The target is a B box-type domain-containing protein from Bdellovibrio.

Target sequence: MSSTCCVCQKPKATLQCGCCKEAVCKNCAQFLEEGRFSFMTKVPELLSFGAYCTPCFDFKVMPEVEAYDADLEAARNIAVFFKDQSKETRNFKRTEKAFKVVDCEDREETLLRLAFFAVQAKFNAIIDVEITSKKVRNGAYQTHLWSGTAIPTNYTSRR

Starting minibinder: NIEELELRIEAVEKNIKKALKDREEAIAEIARGQREGRLEEIVTMRLGNGRIARIKVKDMKKAKFAFRLRLRFLRKQLRRLRERLEAALQ

Modelled complex:
Amino acid sequence: MSSTCCVCQKPKATLQCGCCKEAVCKNCAQFLEEGRFSFMTKVPELLSFGAYCTPCFDFKVMPEVEAYDADLEAARNIAVFFKDQSKETRNFKRTEKAFKVVDCEDREETLLRLAFFAVQAKFNAIIDVEITSKKVRNGAYQTHLWSGTAIPTNYTSRR
Amino acid sequence: NIEELELRIEAVEKNIKKALKDREEAIAEIARGQREGRLEEIVTMRLGNGRIARIKVKDMKKAKFAFRLRLRFLRKQLRRLRERLEAALQ
């Protein structure tokens, strides 16, 4: 038996908004992809539900989606200095604890995850970056797992 | 729910096909800009589900990586859904 949809008012609601708990139909519900926020260490409860009514999605969820996507974009463009570039970063502050990523499937993804942590922590650069790999046997084939460390810091671009 | 899992699998399969097409189009646009010397121009790429990336024409490697990451995500999602469907059918 279907309830009244809190959005369109029709008696065909078979879903529930995770935020407000109101009944919502499939046509009015908004959904998040599973793993949408996979770069976050801990996903806030607000973003953990499968279905949302339109008001909750537009007013509560979408701003967080936009913020996550903006952080990812910033991470793609962060200033990166590897460990072998130590002369270029001599005067950078190294007061923060290094971030670490382990057992990632892609070298570039490992770098992006380190950058994402730095952006979320409100830094504009990562320095002393080291990325390594190891071989891992999975049945009859071998794959590579990547790990990395980076120190987050802020710098002013001067040339 | 088997029917739900099958519908979600179809949606992810469609999204993979779209991502491959969008990648091909983005690579062609970047290559065209490189041939025309527009290296500092920014191309806006559609990554699916409302996601976009703004990449300079000179950064073909970054553009390819953005799609590689998207496709890896979609392929992992597809694998997980297929595993859940297989378990539900037992």
């Amino acid at each position: 038996m279907s309830s009244t949809c809190c959005v369109c008012q029709k008696p065909k609601a078979t879903l529930q908004c995770g935020c407000c708990k109101e009944a919502v139909c499939k046509n009015c519900a908004q959904f998040l992809e599973e793993g949408r926020f996979s770069f976050m260490t801990k996903v806030p409860e607000l973003l953990s539900f499968g279905a949302y009514c339109t008001p909750c999605f537009d007013f509560k969820v979408m701003p967080e989606v936009e913020a996550y996507d903006a952080d990812l974009e910033a991470a793609r463009n962060i200033a990166v200095f590897f460990k072998d570039q130590s002369k270029e970063t001599r005067n950078f502050k190294r007061t923060e604890k290094a971030f670490k990523v382990v057992d990632c499937e892609d070298r570039e993804e490992t770098l992006l995850r380190l950058a994402f942590f730095a952006v979320q922590a409100k830094f504009n650069a990562i320095i002393d970056v080291e990325i390594t790999s190891k071989k891992v046997r999975n049945g009859a084939y071998q794959t590579h797992l990547w790990s990395g460390t980076a120190i987050p810091t802020n710098y002013t671009s001067r040339r | 729910n088997i029917e739900e899992l099958e519908l979600r699998i179809e949606a992810v399969e469609k999204n993979i096909k779209k991502a491959l097409k969008d990648r091909e189009e983005a690579i062609a646009e970047i290559a065209r800009g490189q041939r025309e010397g527009r290296l500092e121009e920014i191309v806006t790429m559609r990554l699916g589900n409302g996601r976009i990336a703004r990449i300079k024409v000179k950064d073909m490697k970054k553009a390819k990586f953005a799609f590689r990451l998207r496709l890896r995500f979609l392929r992992k999602q597809l694998r997980r859904l297929r595993e859940r469907l297989e378990a539900a059918l037992q």

Every structure and outcome here is a computed prediction, and none was measured experimentally.

## Round 1: position 84

Under R84->M, predicted binding was far worse than for the starting design, which remained the incumbent. On binder helix 2, R84 had formed a salt bridge with target E34. Methionine cannot do that, which may have mattered in this particular design, but the variant had no reliable pose to check.

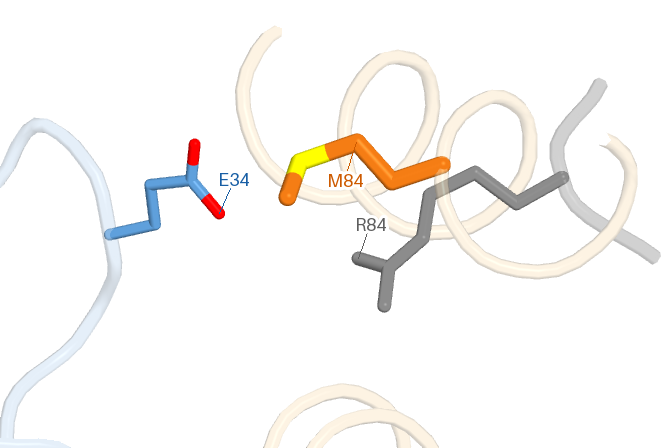
R84->M near target E34, with the old side chain gray, the new one orange and the target blue. The close-ups each come from a single predicted structure, whose polar contacts are dashed; the text counts only contacts that most of the models share.

## Round 2: positions 51 and 65

When R51->K + F65->R was introduced, modelled binding weakened greatly. Binder R51, on strand 2, had paired with target E33 beside the like-charged R36, while F65, on helix 2, had rested against target E108, E109 and L112. The variant could not be placed confidently, and this round alone could not separate the changes.

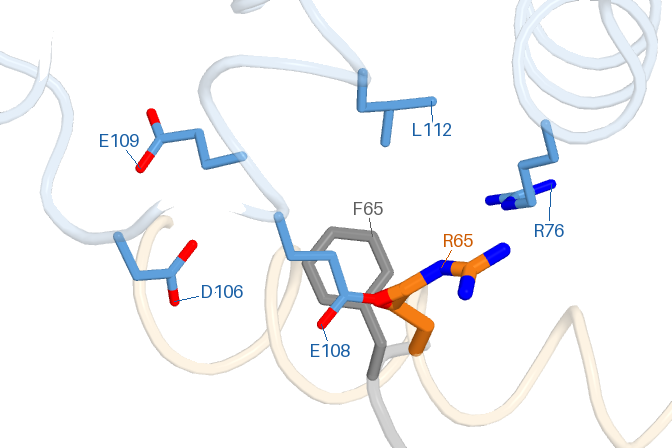
F65->R with target R76, D106, E108, E109 and L112.

## Round 3: positions 54 and 68

R54->H + R68->H sharply weakened predicted binding. Binder R54, on strand 2, had made a backbone hydrogen bond to target E73, and R68, on helix 2, a salt bridge to target D106. Histidine is shorter and mostly neutral, so losing the bridge is a plausible cause, though the pose was uncertain and neither change was tested alone.

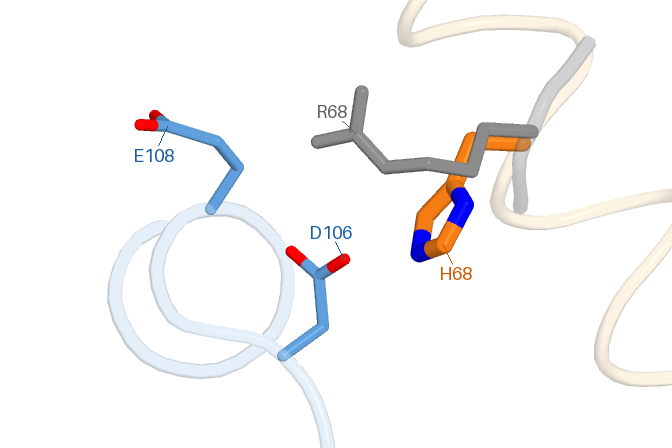
R68->H laid onto the earlier pose, near target D106 and E108.

## Round 4: positions 51 and 65

The predicted affinity with R51->L + F65->K trailed the incumbent's. Leucine removed the charge that had paired with target E33, and lysine put a charge where the ring had met target L112. Either could have hurt, and no dependable pose emerged.

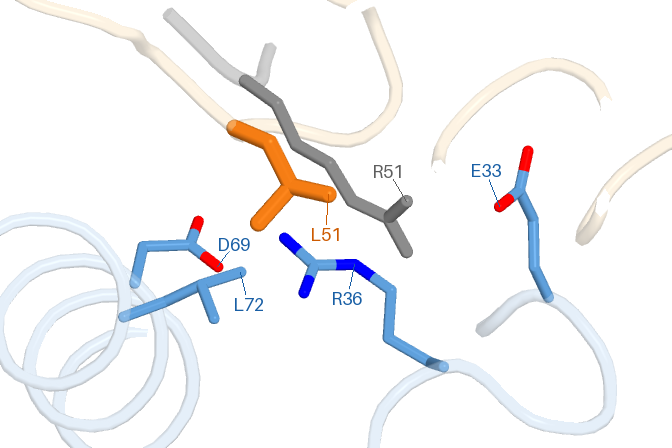
R51->L laid onto the earlier pose, near target E33, R36, D69 and L72.

## Round 5: position 65

Under F65->R alone, computed binding was far worse, with the pose again unresolved. This change was therefore enough to account for round 2. Target E108 and E109 might seem to invite arginine, but their side-chain carbons, together with L112, probably offer a surface better suited to a nonpolar ring.

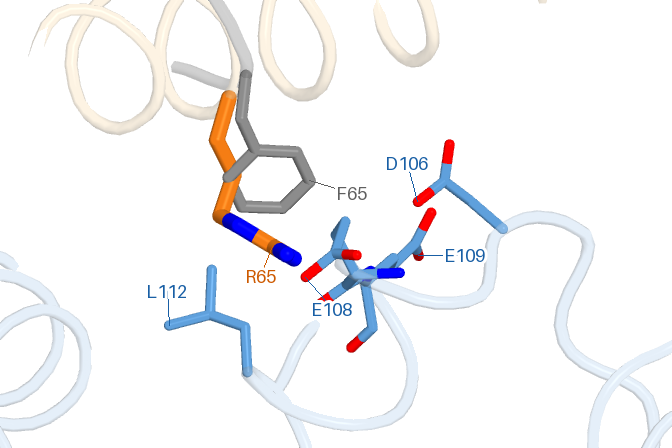
F65->R laid onto the earlier pose, near target D106, E108, E109 and L112.

## Round 6: position 11

When A11->F was introduced, predicted binding improved greatly, and the variant became the incumbent. The alanine on binder helix 1 had made no consistent contact, whereas phenylalanine reached target loop residues F31, L32 and E33. Burying the ring there likely drove the gain. Binder R8 also settled against target F31, and the design improved despite losing the bridge from R84 to target E34.

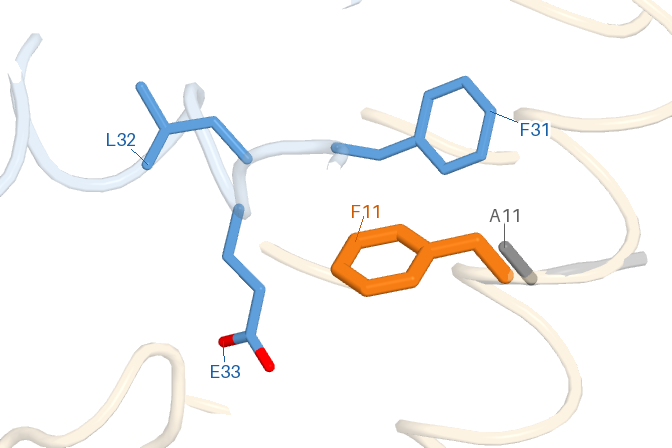
A11->F beside target F31, L32 and E33, with the old binder laid onto the new pose.

## Round 7: position 11

F11->D weakened modelled binding, so F11 stayed. Aspartate kept no stable contact with the target's F31 to E33 stretch, and binder E4 and R8 lost touch with target G50. Like alanine, it presumably lacked the reach and nonpolar area to cover this patch.

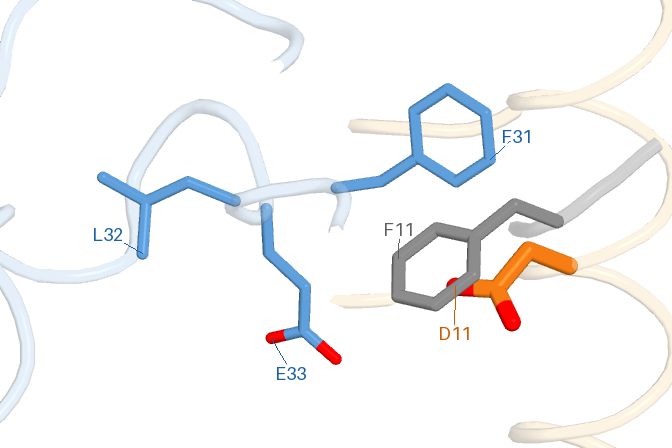
F11->D beside target F31, L32 and E33.

## Round 8: position 51

The predicted affinity with R51->E roughly equalled the incumbent's, and the change was not kept. Arginine had lain against target D69 and the like-charged R36. Glutamate formed salt bridges with target R36 and R76, but now had its own like-charged neighbour in D69. With both signs nearby, reversing the charge may just have traded one repulsion for another.

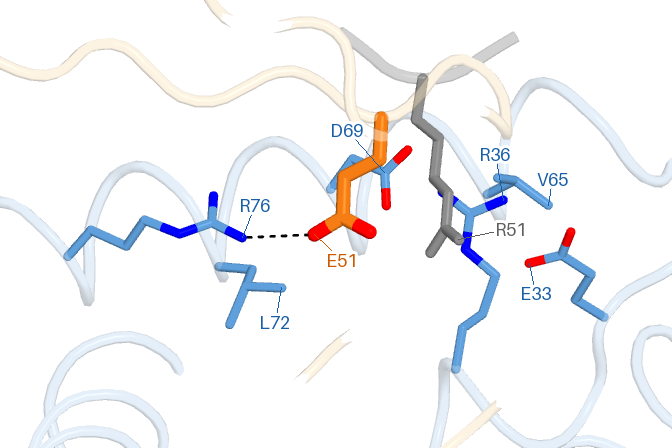
R51->E among target E33, R36, D69 and R76.

## Round 9: position 50

Under G50->I, expected binding was far worse. The glycine on binder strand 2 had no persistent target contact, and isoleucine only grazed target D69. The pose shifted, however, and binder F73 came away from target G35 and R36. Glycine's small size or backbone freedom may help the binder seat itself.

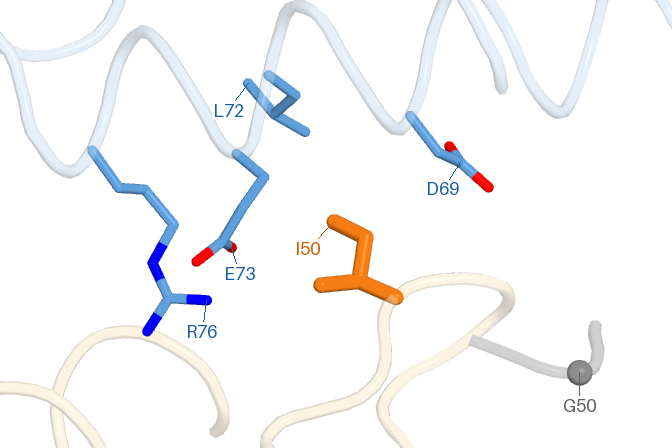
G50->I near target D69, L72, E73 and R76, with the old binder laid onto the new pose.

## Round 10: positions 48 and 73

When G48->Y + F73->Y was introduced, predicted binding weakened. Binder loop position 48 went from brushing target E33 to leaning on L72. On helix 2, the ring at 73 left target G35, R36 and F39 for S38 and E109, and hydrogen bonded to E109 and R113. These new contacts do not explain the loss, and neither change can be singled out.

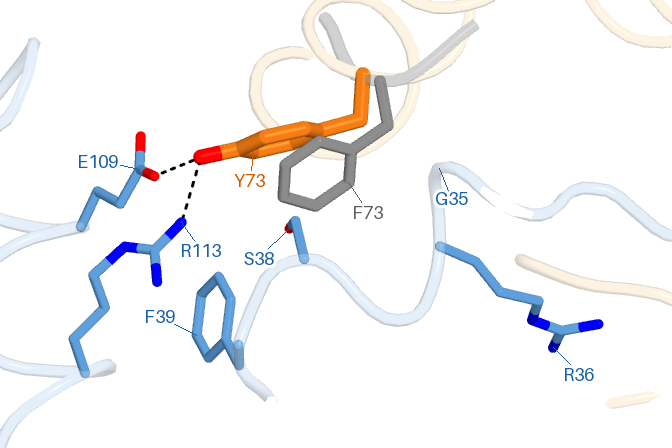
F73->Y among target G35, R36, S38, F39, E109 and R113.

## Round 11: position 73

F73->V weakened computed binding. Valine still touched target G35 but no longer reached R36 or F39, and binder Q77 lost its hydrogen bonds to the target backbone at L32 and E34. A small branched side chain seems unable to cover this loop as phenylalanine did.

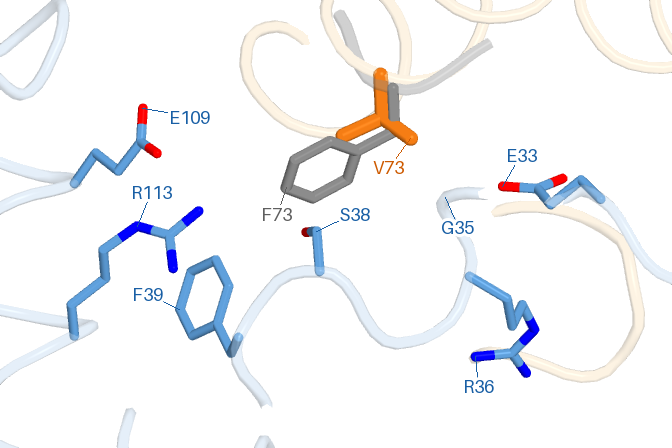
F73->V near target G35, R36, S38 and F39.

## Round 12: positions 51 and 65

The modelled affinity with R51->E + F65->K fell far below the incumbent's. Binder E51 paired with target R76 while staying close to D69. Binder K65 gained a salt bridge to target E108 but gave up the ring's packing against E109 and L112. Since R51->E alone had been neutral, the lysine was the likely culprit, its bridge apparently a poor substitute for that packing.

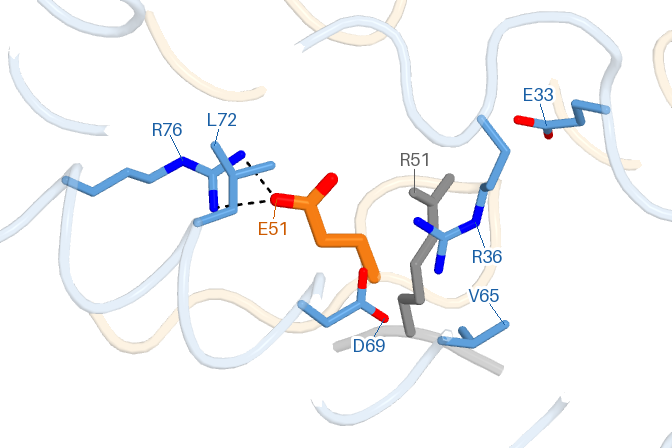
R51->E with target E33, R36, D69 and R76.

## Round 13: position 51

Under R51->P, predicted binding was better, giving a new incumbent. Proline kept the contact with target D69 without a charge. Binder R54 regained its backbone hydrogen bond to target E73, and binder L69 met target F39. Removing the positive charge had not been enough in round 8, so proline may have helped by being neutral or by restraining the backbone.

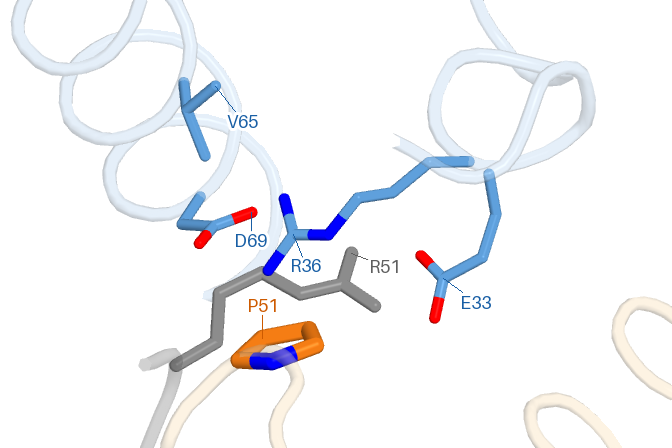
R51->P near target E33, R36, V65 and D69.

## Round 14: position 3

When E3->Q was introduced, computed binding was essentially unchanged, and E3 stayed. Both residues hydrogen bonded from binder helix 1 to target T14, suggesting that this contact does not need a charge.

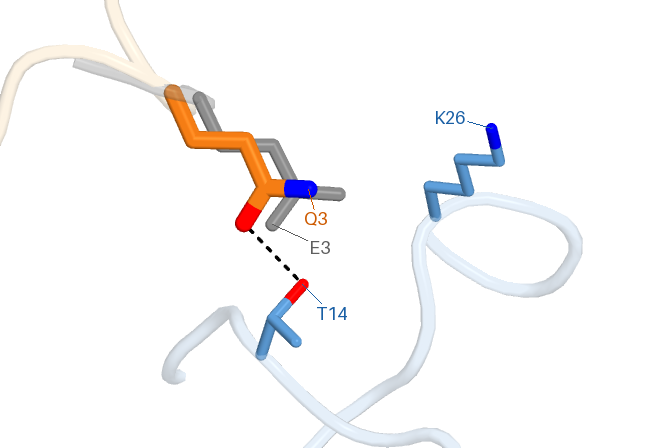
E3->Q near target T14 and K26.

## Round 15: positions 72 and 77

R72->K + Q77->A strengthened predicted binding, and both helix 2 changes were carried forward. Lysine kept the salt bridges to target E105 and E109 but not the one to D106. Alanine still lay against target E34, without glutamine's hydrogen bond to the G35 backbone. Elsewhere, binder E3 and P51 gained packing against target T14 and R36 respectively, while binder R8 and R68 lost salt bridges. This mixed exchange does not clearly explain the gain, and neither change was isolated.

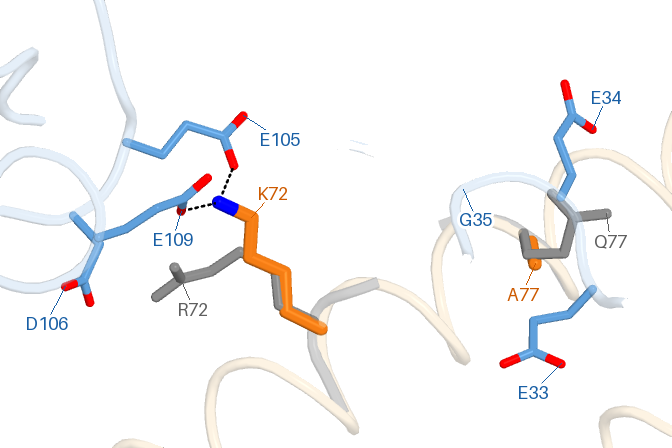
R72->K + Q77->A with target E33, E34, G35, E105, D106 and E109.

## Round 16: positions 52 and 84

The expected affinity with I52->L + R84->P about matched the incumbent's, so neither was kept. On binder strand 2, leucine skimmed target E73 and R76 just as isoleucine had. Proline lost the bridge to target E34, which binder R80 now touched. Compared with round 1, this suggests that R84 mattered less once the rest of the interface had improved.

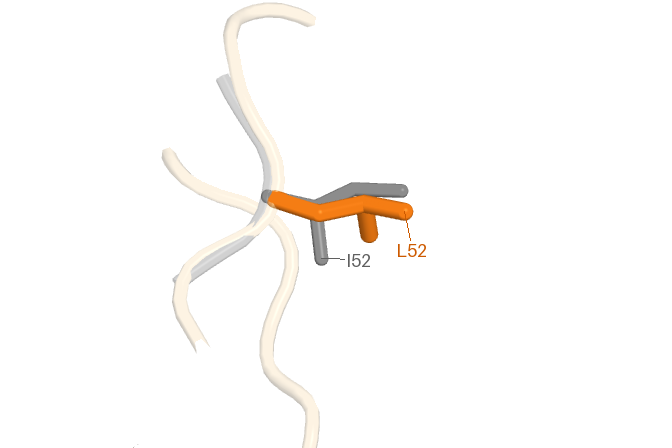
I52->L, with no target residue close enough to draw.

## Round 17: position 54

Under R54->K, predicted binding was about the same, and the incumbent stood. The hydrogen bond to target E73 survived, as is reasonable for a backbone contact, and a new salt bridge from binder R80 to target E34 brought no evident benefit.

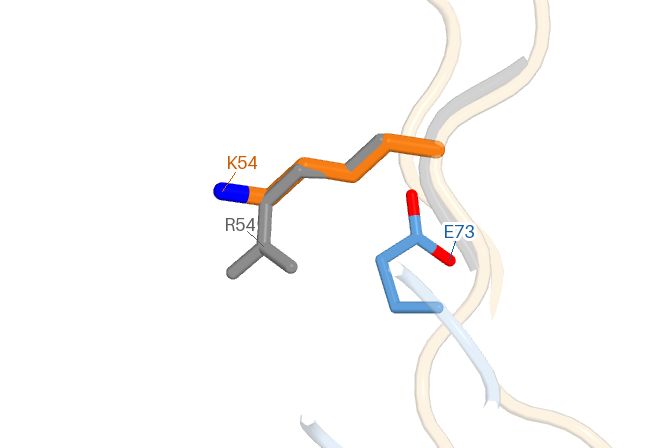
R54->K beside target E73.

## Round 18: position 3

When E3->Q was introduced into this later incumbent, modelled binding again hardly moved, and the change was dropped. Glutamine preserved both the hydrogen bond and the packing against target T14.

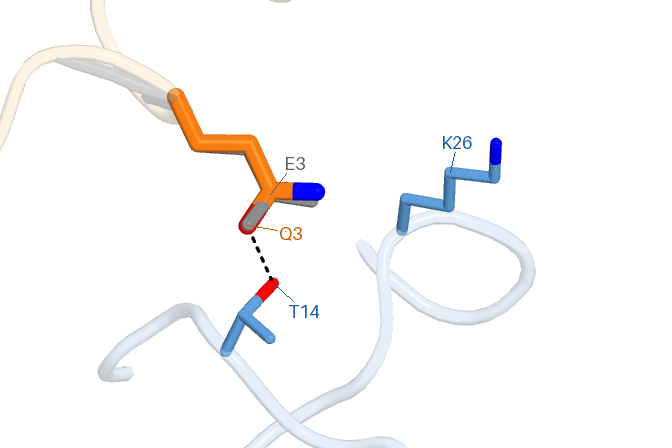
E3->Q with target T14 and K26.

## What the predictions favor

The best design came from round 15. It carried A11->F + R51->P + R72->K + Q77->A and was predicted to bind far better than the start, in a confidently modelled pose.

Final sequence: NIEELELRIEFVEKNIKKALKDREEAIAEIARGQREGRLEEIVTMRLGNGPIARIKVKDMKKAKFAFRLRLKFLRKALRRLRERLEAALQ

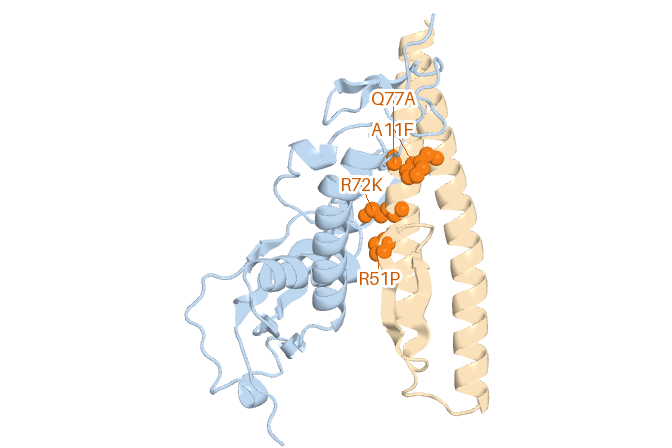
The whole final complex, with the target pale blue, the binder pale orange and side chains that differ from the start as orange spheres.

The predictions favor phenylalanine anchors on this largely acidic site: binder F11 against target F31, L32 and E33, binder F65 against target E108, E109 and L112, and binder F73 against target S38 and F39. Binder L7 and L69 extend that packing. Around the anchors, the best design placed basic side chains, with binder R68 facing target D106, R70 facing E33, K72 facing E105 and E109, K76 facing E105, and R84 facing E34.

On binder strand 2, the predictions favor glycine at 50 and proline at 51, where the target presents mixed charges. They also favor K72 with A77 as a pair, and tolerate conservative changes at 3 and 54. They argue against a positive charge at 65, a small or acidic residue at 11, valine at 73 and bulk at 50. Above all, they discourage giving up an aromatic anchor to gain a salt bridge.